# Fitting a nanobody to a DUF3597 domain-containing protein

This site on a DUF3597 domain-containing protein sets oily leucines beside negatively charged aspartates and glutamates. A binder has to cover the nonpolar surface while coping with carboxylates that are costly to take out of water.

Target sequence: MDVVGKLEDLAARHPEKLNWKTSIVDLLKLLDLDSSPQARKELAGELGCPPEKMGDSAQMNTWLHKAVLQKLAENGGNVPPELLH

Starting nanobody (VHH) sequence: EVQLLESGGGLVQPGGSLRLSCAASGFFFHLHYMSWVRQAPGKGPEWVSGISRYGRRTYYADSVKGRFTISRDNSKNTLYLQMNSLRAEDTAVYYCARSSSSSGGREIDYRGQGTLVTVSS

The two are predicted to dock like this:
């Protein structure tokens, strides 16, 4: 199944309009995951975020957005390269 | 839609063992902390155990530590609870539960229908 197709289906059913393609907070909300600053830090650590990025929330969030999309693809999905920087 | 289907409950003697399974579908299983919650007759729900997304961290209520083991297989979207050295006070309906947070799996947003475990002579 196409990961983008699944996420667009979830977004269409979500009561809020979520900018999941560009916002890690919105992506996590779409996935029913805690999107608070502490939850994002814990998830980044679990996914292997380099320590030098953990101290800067902007760098961590950019890395995390890509990492979550990559994890979604590992279960047989495709993610367009333009979403993975 | 989120679906959690428990199995493996039954009648067992004190000191016995059971293994519970939970088949998950309708969400990205590997991104959620998962938990087991139980509810004894006439009592409120009790959190039993939780497990992190990749199984590297496990969490247990004091009442079950050393006797129960939580595990998961993300390739099969399945959560497990191995229950050893069962006691009468473990009698309850056991629910598979999904967590929205990483707080040891304690914040539950979905649970299944449950499977009954009865520990009796």
């Amino acid at each position: 199944m196409d990961v983008v197709g699944k996420l667009e289906d979830l977004a269409a059913r979500h009561p809020e309009k979520l900018n999941w393609k560009t916002s890690i907070v919105d992506l996590l909300k779409l996935l029913d995951l805690d999107s608070s600053p502490q939850a994002r830090k814990e998830l980044a650590g679990e996914l292997g975020c380099p320590p030098e990025k953990m101290g800067d929330s902007a760098q961590m969030n950019t890395w995390l957005h890509k990492a979550v999309l990559q994890k979604l693809a590992e279960n047989g999905g495709n993610v367009p390269p333009e979403l993975l920087h | 839609e989120v679906q959690l289907l428990e199995s493996g409950g039954g009648l067992v003697q004190p000191g016995g063992s059971l293994r519970l399974s939970c088949a998950a579908s309708g969400f990205f299983f590997h991104l959620h902390y998962m938990s087991w919650v139980r509810q004894a007759p006439g009592k409120g729900p009790e959190w039993v155990s939780g497990i992190s997304r990749y199984g590297r961290r496990t969490y247990y209520a004091d009442s079950v530590k050393g006797r129960f083991t939580i595990s998961r297989d993300n390739s099969k979207n399945t959560l497990y609870l191995q229950m050893n050295s069962l006691r009468a006070e473990d009698t309850a309906v056991y629910y598979c539960a999904r967590s929205s947070s990483s707080s040891g799996g304690r914040e539950i947003d979905y649970r299944g229908q449950g499977t009954l475990v009865t520990v009796s002579s």

Every structure and outcome here is computed, and none is measured. Numbering runs sequentially along each chain, without an antibody scheme. Each variant is made from, and compared with, the best design so far, called the incumbent.

## S100D

What verdict does S100D earn? Unfavourable: predicted binding goes down, and the starting design stays. Ser100, in the binder's CDR3 loop, shares a backbone-to-backbone hydrogen bond with target Asp34. The variant cannot be placed reliably on the target, perhaps because the new carboxylate is repelled by target Asp32 and Asp34.

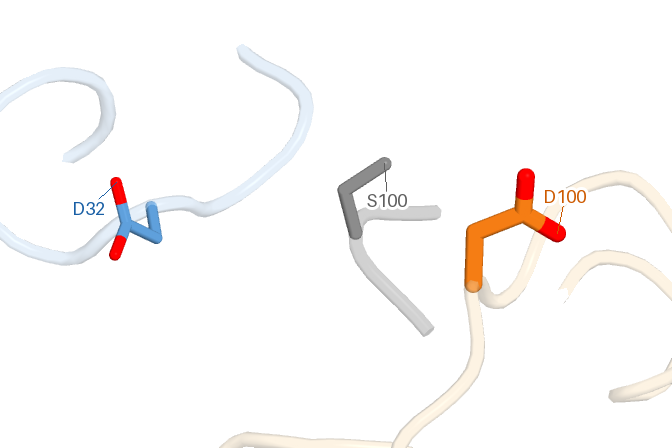
S100D is shown with target Asp32, with the old side chain gray, the new one orange and the target blue. Throughout, dashed lines are the polar contacts of just the one model drawn; the text follows the consensus of the predictions, so the two can differ.

## H30S and S101R

Should H30S and S101R go into affinity maturation together? They are optional: predicted binding seems unaffected, and the incumbent stays. In CDR1, Ser30 keeps the histidine's hydrogen bond to target Asn75 but loses that to the target's Lys71 backbone. In CDR3, Arg101 turns a glancing contact with target Asp34 into a salt bridge, while binder Phe28 gains target Leu7. Gains and losses may cancel.

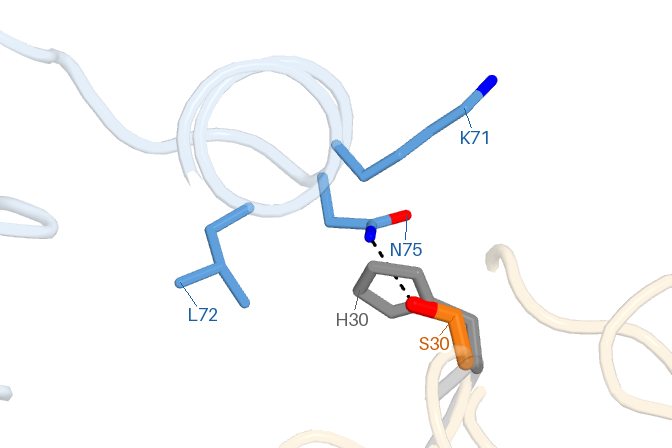
H30S is shown with target Lys71, Leu72 and Asn75.

## R56T

Does the R56T variant bind more tightly or more loosely than the incumbent? Neither: it is predicted to bind about as well, and is not kept. Arg56 in CDR2 hydrogen-bonds to the backbone of target Glu46, whereas threonine makes no lasting contact. That bond apparently contributes little.

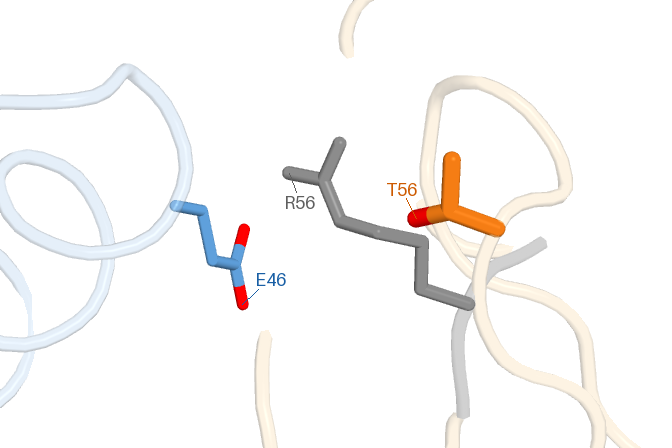
R56T is shown with target Glu46.

## L31M and S102G

Is the variant with L31M and S102G predicted to be an improvement? Yes, and it becomes the incumbent. In CDR1, binder Leu31 rests against target Leu72, and the longer, flexible methionine also reaches target Leu33 and Val68. In CDR3, Gly102 gives up the serine's hydrogen bond to target Glu42, and binder Arg57 loses its salt bridge to target Glu46. Broader nonpolar contact may outweigh these losses, but neither substitution can be credited alone.

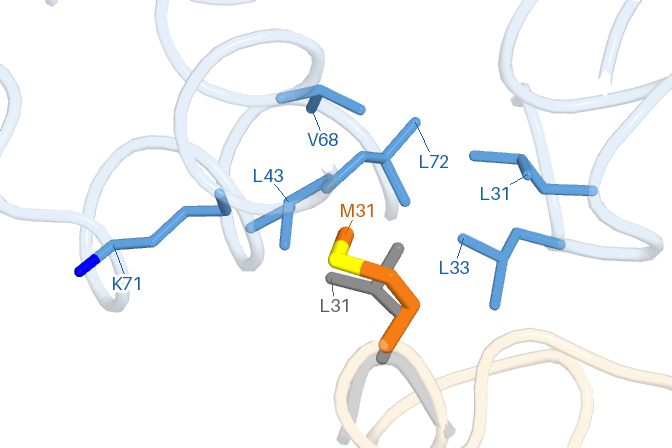
Binder L31M is shown with target Leu31, Leu33, Leu43, Val68, Lys71 and Leu72.

## S101R

Does S101R alone improve affinity? Yes, predicted affinity improves, and the substitution is carried forward. Binder Ser101 merely lies against target Asp34. Arginine also reaches target Ala39 and forms salt bridges with Asp34 and Glu42, which seems to outweigh contacts lost by binder Met31, Tyr54 and Arg56. Its earlier neutral showing could reflect either H30S or the different background.

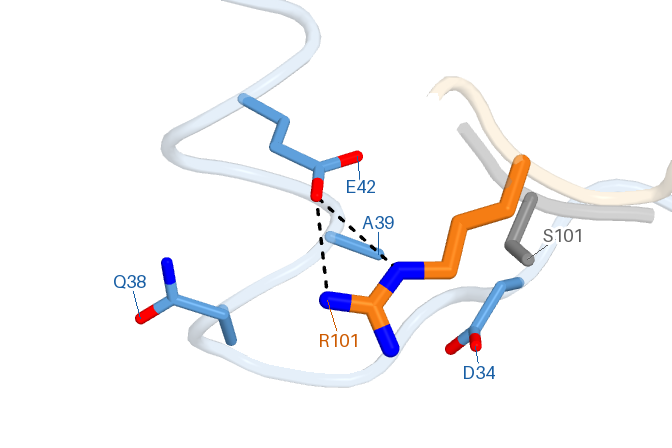
S101R is shown with target Asp34, Gln38, Ala39 and Glu42.

## R98S

What does R98S do to binding? It severely impairs predicted binding and is dropped. Arg98 in CDR3 lies against target Asp32 and forms a salt bridge with it. Serine has neither the reach nor the charge, and the variant finds no dependable binding position, suggesting that this pairing anchors the loop.

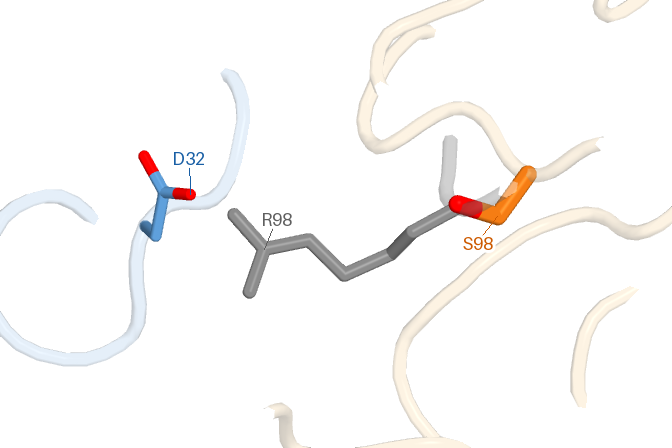
R98S is shown with target Asp32.

## G102E

What is the verdict on G102E? Strongly unfavourable: modelled binding falls sharply, so glycine stays. Binder Gly102 only grazes target Glu42, whereas glutamate brings negative charge near target Glu46. Repulsion may explain why binder Tyr33 also loses its packing against Glu46, and binder Arg101 its contact with target Ala39.

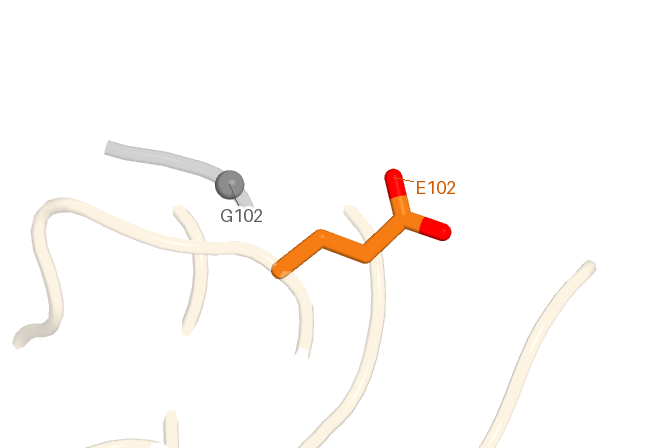
G102E is shown with the old binder laid onto the new pose, and no target residue close enough to draw.

## S100G

Should S100G go into affinity maturation? No, it is predicted to undermine binding badly. Glycine loses the backbone hydrogen bond to target Asp34, binder Arg101 loses its salt bridge to that residue, and binder Tyr33 and Arg98 lose packing. Glycine could make the same backbone bond, so the likely trouble is a more flexible loop.

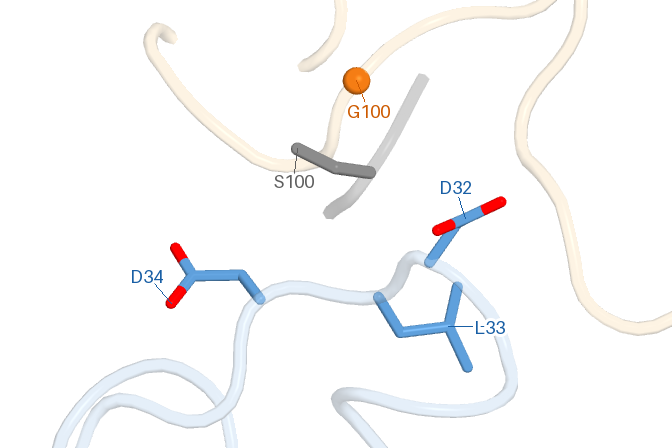
S100G is shown with target Asp32, Leu33 and Asp34.

## M31L and Y33K

Do M31L and Y33K, both in CDR1, make binding tighter or looser? Far looser, by prediction, so neither is kept. Binder Leu31 retains target Leu72 but loses Leu33. Binder Tyr33 lies against and hydrogen-bonds to target Glu46, whereas lysine pairs with target Glu42. Binder Ser100 also loses its backbone bond. The new salt bridge evidently fails to compensate, though the blame cannot be divided.

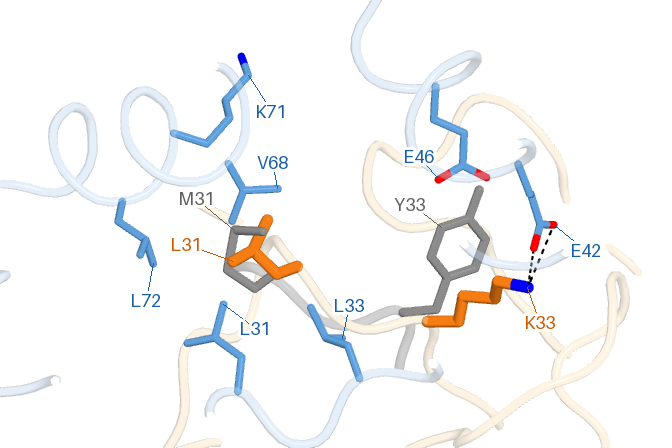
Binder M31L and Y33K are shown with target Leu31, Leu33, Glu42, Glu46, Val68, Lys71 and Leu72.

## Y33H and R98K

Are Y33H and R98K predicted to improve on the incumbent? No, they are a large step backward. Binder His33 scarcely reaches target Glu46, losing the tyrosine's hydrogen bond. Lys98 keeps the salt bridge to target Asp32 without arginine's packing, and binder Asp109 now sits near that like charge. Binder Arg101 also loses its bridge to target Glu42. Keeping a ring and a charge seems insufficient, although either substitution could be responsible.

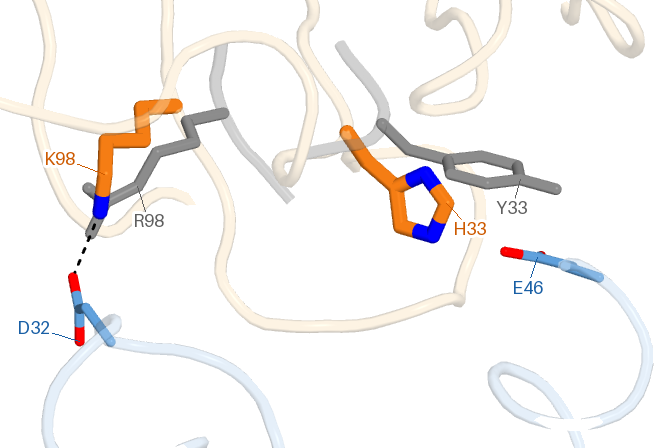
R98K and Y33H are shown with target Asp32 and Glu46.

## G102D

Does G102D improve affinity? No, computed affinity drops, and glycine stays. Aspartate presses against target Glu42, which glycine only brushes, and binder Arg101 loses target Ala39. As with glutamate, repulsion between carboxylates is the probable cause.

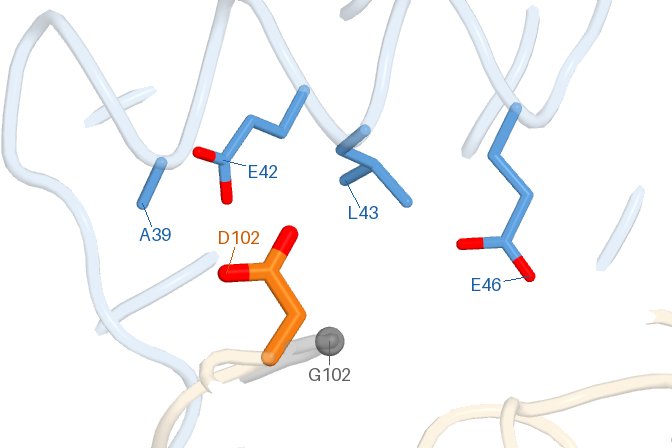
G102D is shown with target Ala39, Glu42, Leu43 and Glu46.

## H32Y and G102Y

What do H32Y and G102Y do to binding? They greatly impair it in the prediction and are dropped. In CDR1, Tyr32 preserves the histidine's hydrogen bond to the target's Leu31 backbone and its contact with target Leu33. Tyr102 adds packing against target Gln38, Ala39 and Glu42. However, binder Phe28 loses target Leu7, binder Met31 loses target Leu72, and binder Tyr33 switches its hydrogen bond from target Glu46 to Glu42. Added bulk at either position may shift the whole binder.

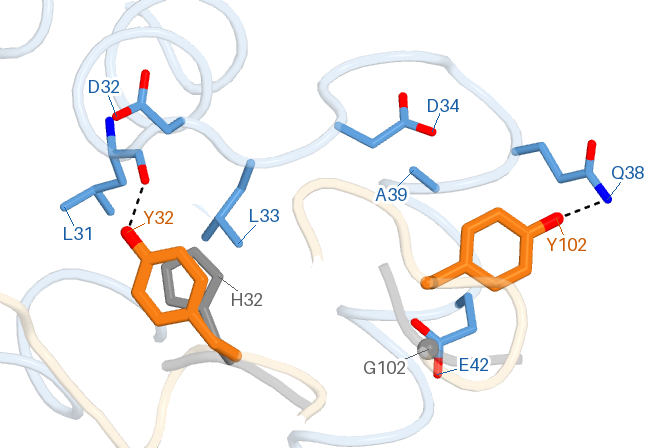
Binder H32Y and G102Y are shown with target Leu31, Asp32, Leu33, Asp34, Gln38, Ala39 and Glu42.

## D109Y

How should D109Y be judged? Very unfavourably: predicted binding falls steeply, and aspartate stays. Asp109 in CDR3 hardly meets target Asp32, and tyrosine makes no stable target contact, so direct contacts do not explain the result. Binder Ser100 loses its backbone bond, and Tyr33 and Arg101 lose some packing, hinting that Asp109 supports the loop's shape.

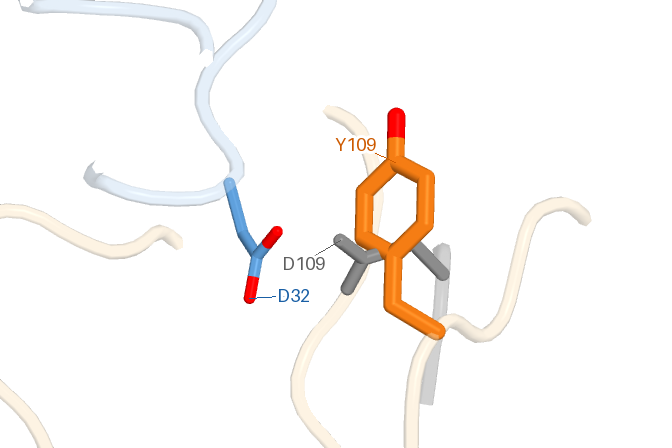
D109Y is shown with target Asp32.

## Y54V

Should Y54V go into affinity maturation? Yes, it seems to boost predicted binding, and the variant becomes the incumbent. Tyr54 in CDR2 skims target Lys71 and Glu74, and valine skims only Lys71. Elsewhere, binder Phe28 gains target Leu10 and the Gly102 backbone hydrogen-bonds to target Glu42, although binder Met31 loses target Leu33. A smaller residue at the rim may let the binder settle better.

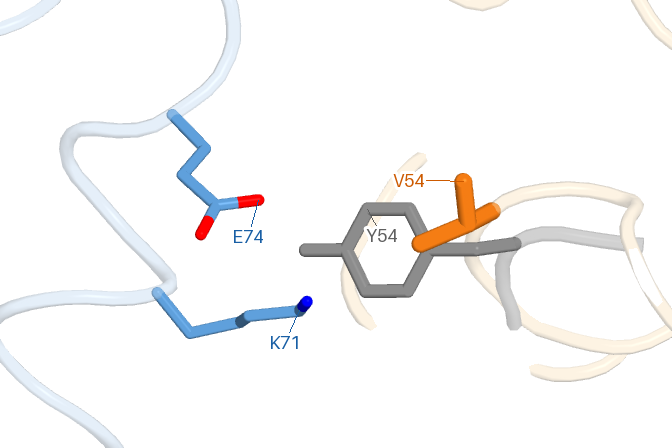
Y54V is shown with target Lys71 and Glu74.

## R101Q

Does the R101Q variant hold the target more tightly or more loosely? It is expected to bind much more loosely, so arginine stays. Glutamine still lies against target Asp34 and Ala39 and adds a hydrogen bond to the Ala39 backbone. But the salt bridges vanish, as do the hydrogen bonds from binder Gly102 and Ser103 to target Glu42. Positive charge appears to be what matters here.

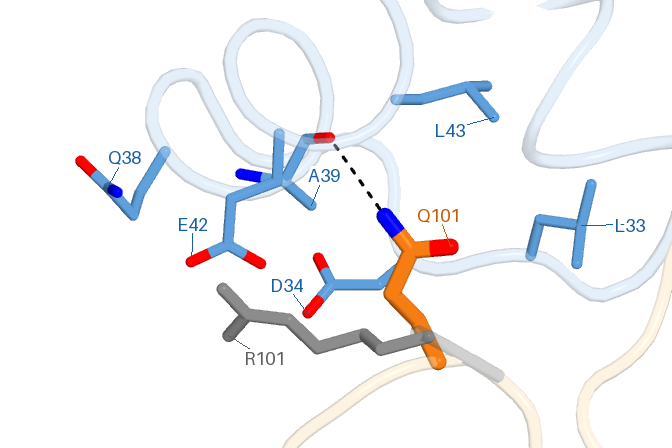
R101Q is shown with target Leu33, Asp34, Gln38, Ala39, Glu42 and Leu43.

## H32F and R101S

Is the variant with H32F and R101S predicted to be an improvement? No, it is a major step backward, with no trustworthy modelled complex. Phenylalanine lacks the polar ring atoms of binder His32, which bonds to the target's Leu31 backbone. Serine cannot form arginine's salt bridges to target Asp34 and Glu42. That loss may be enough, leaving the effect of H32F uncertain.

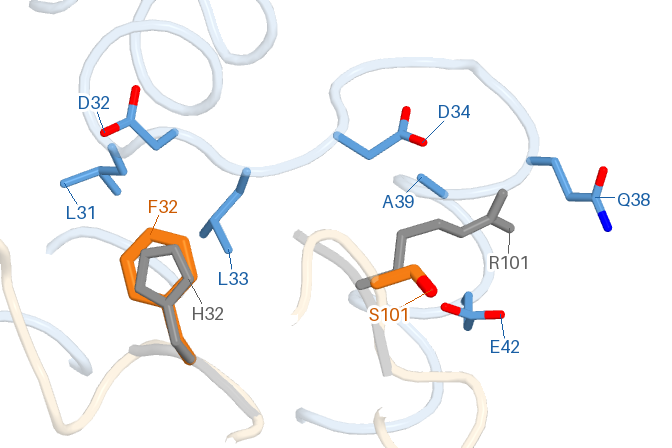
R101S and H32F are shown with the variant laid onto the earlier design's pose, beside target Leu31, Asp32, Leu33, Asp34, Gln38, Ala39 and Glu42.

## What this target wants

The best design carries L31M, Y54V, S101R and S102G. Its interface is modelled with confidence, and it is predicted to bind far better than the start.

Final sequence: EVQLLESGGGLVQPGGSLRLSCAASGFFFHMHYMSWVRQAPGKGPEWVSGISRVGRRTYYADSVKGRFTISRDNSKNTLYLQMNSLRAEDTAVYYCARSSRGSGGREIDYRGQGTLVTVSS

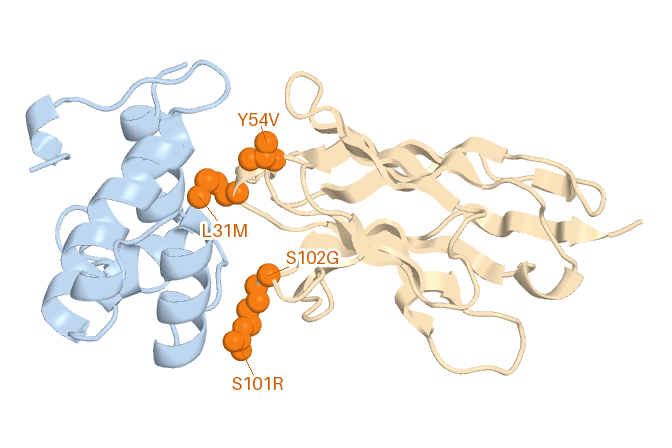
The whole final complex shows the target in pale blue and the binder in pale orange, with side chains that differ from the start as orange spheres.

The predictions favor arginines facing the target's acids: binder Arg98 at Asp32, Arg101 between Asp34 and Glu42, and Arg53, never varied here, at Glu46. In CDR1, they favor nonpolar Phe28 and Met31 against the target's leucines, His32 bonding to its backbone, and Tyr33 against its Glu46. CDR3 appears best served by Ser100, a small Gly102 and Ser103 beside target Glu42, and Asp109 in support. At binder position 54, valine is preferred to tyrosine.

The predictions argue against acids at binder positions 100 and 102, glycine at 100, and loss of positive charge at 98 or 101. They also caution against adding bulk or a new salt bridge at the expense of established contacts.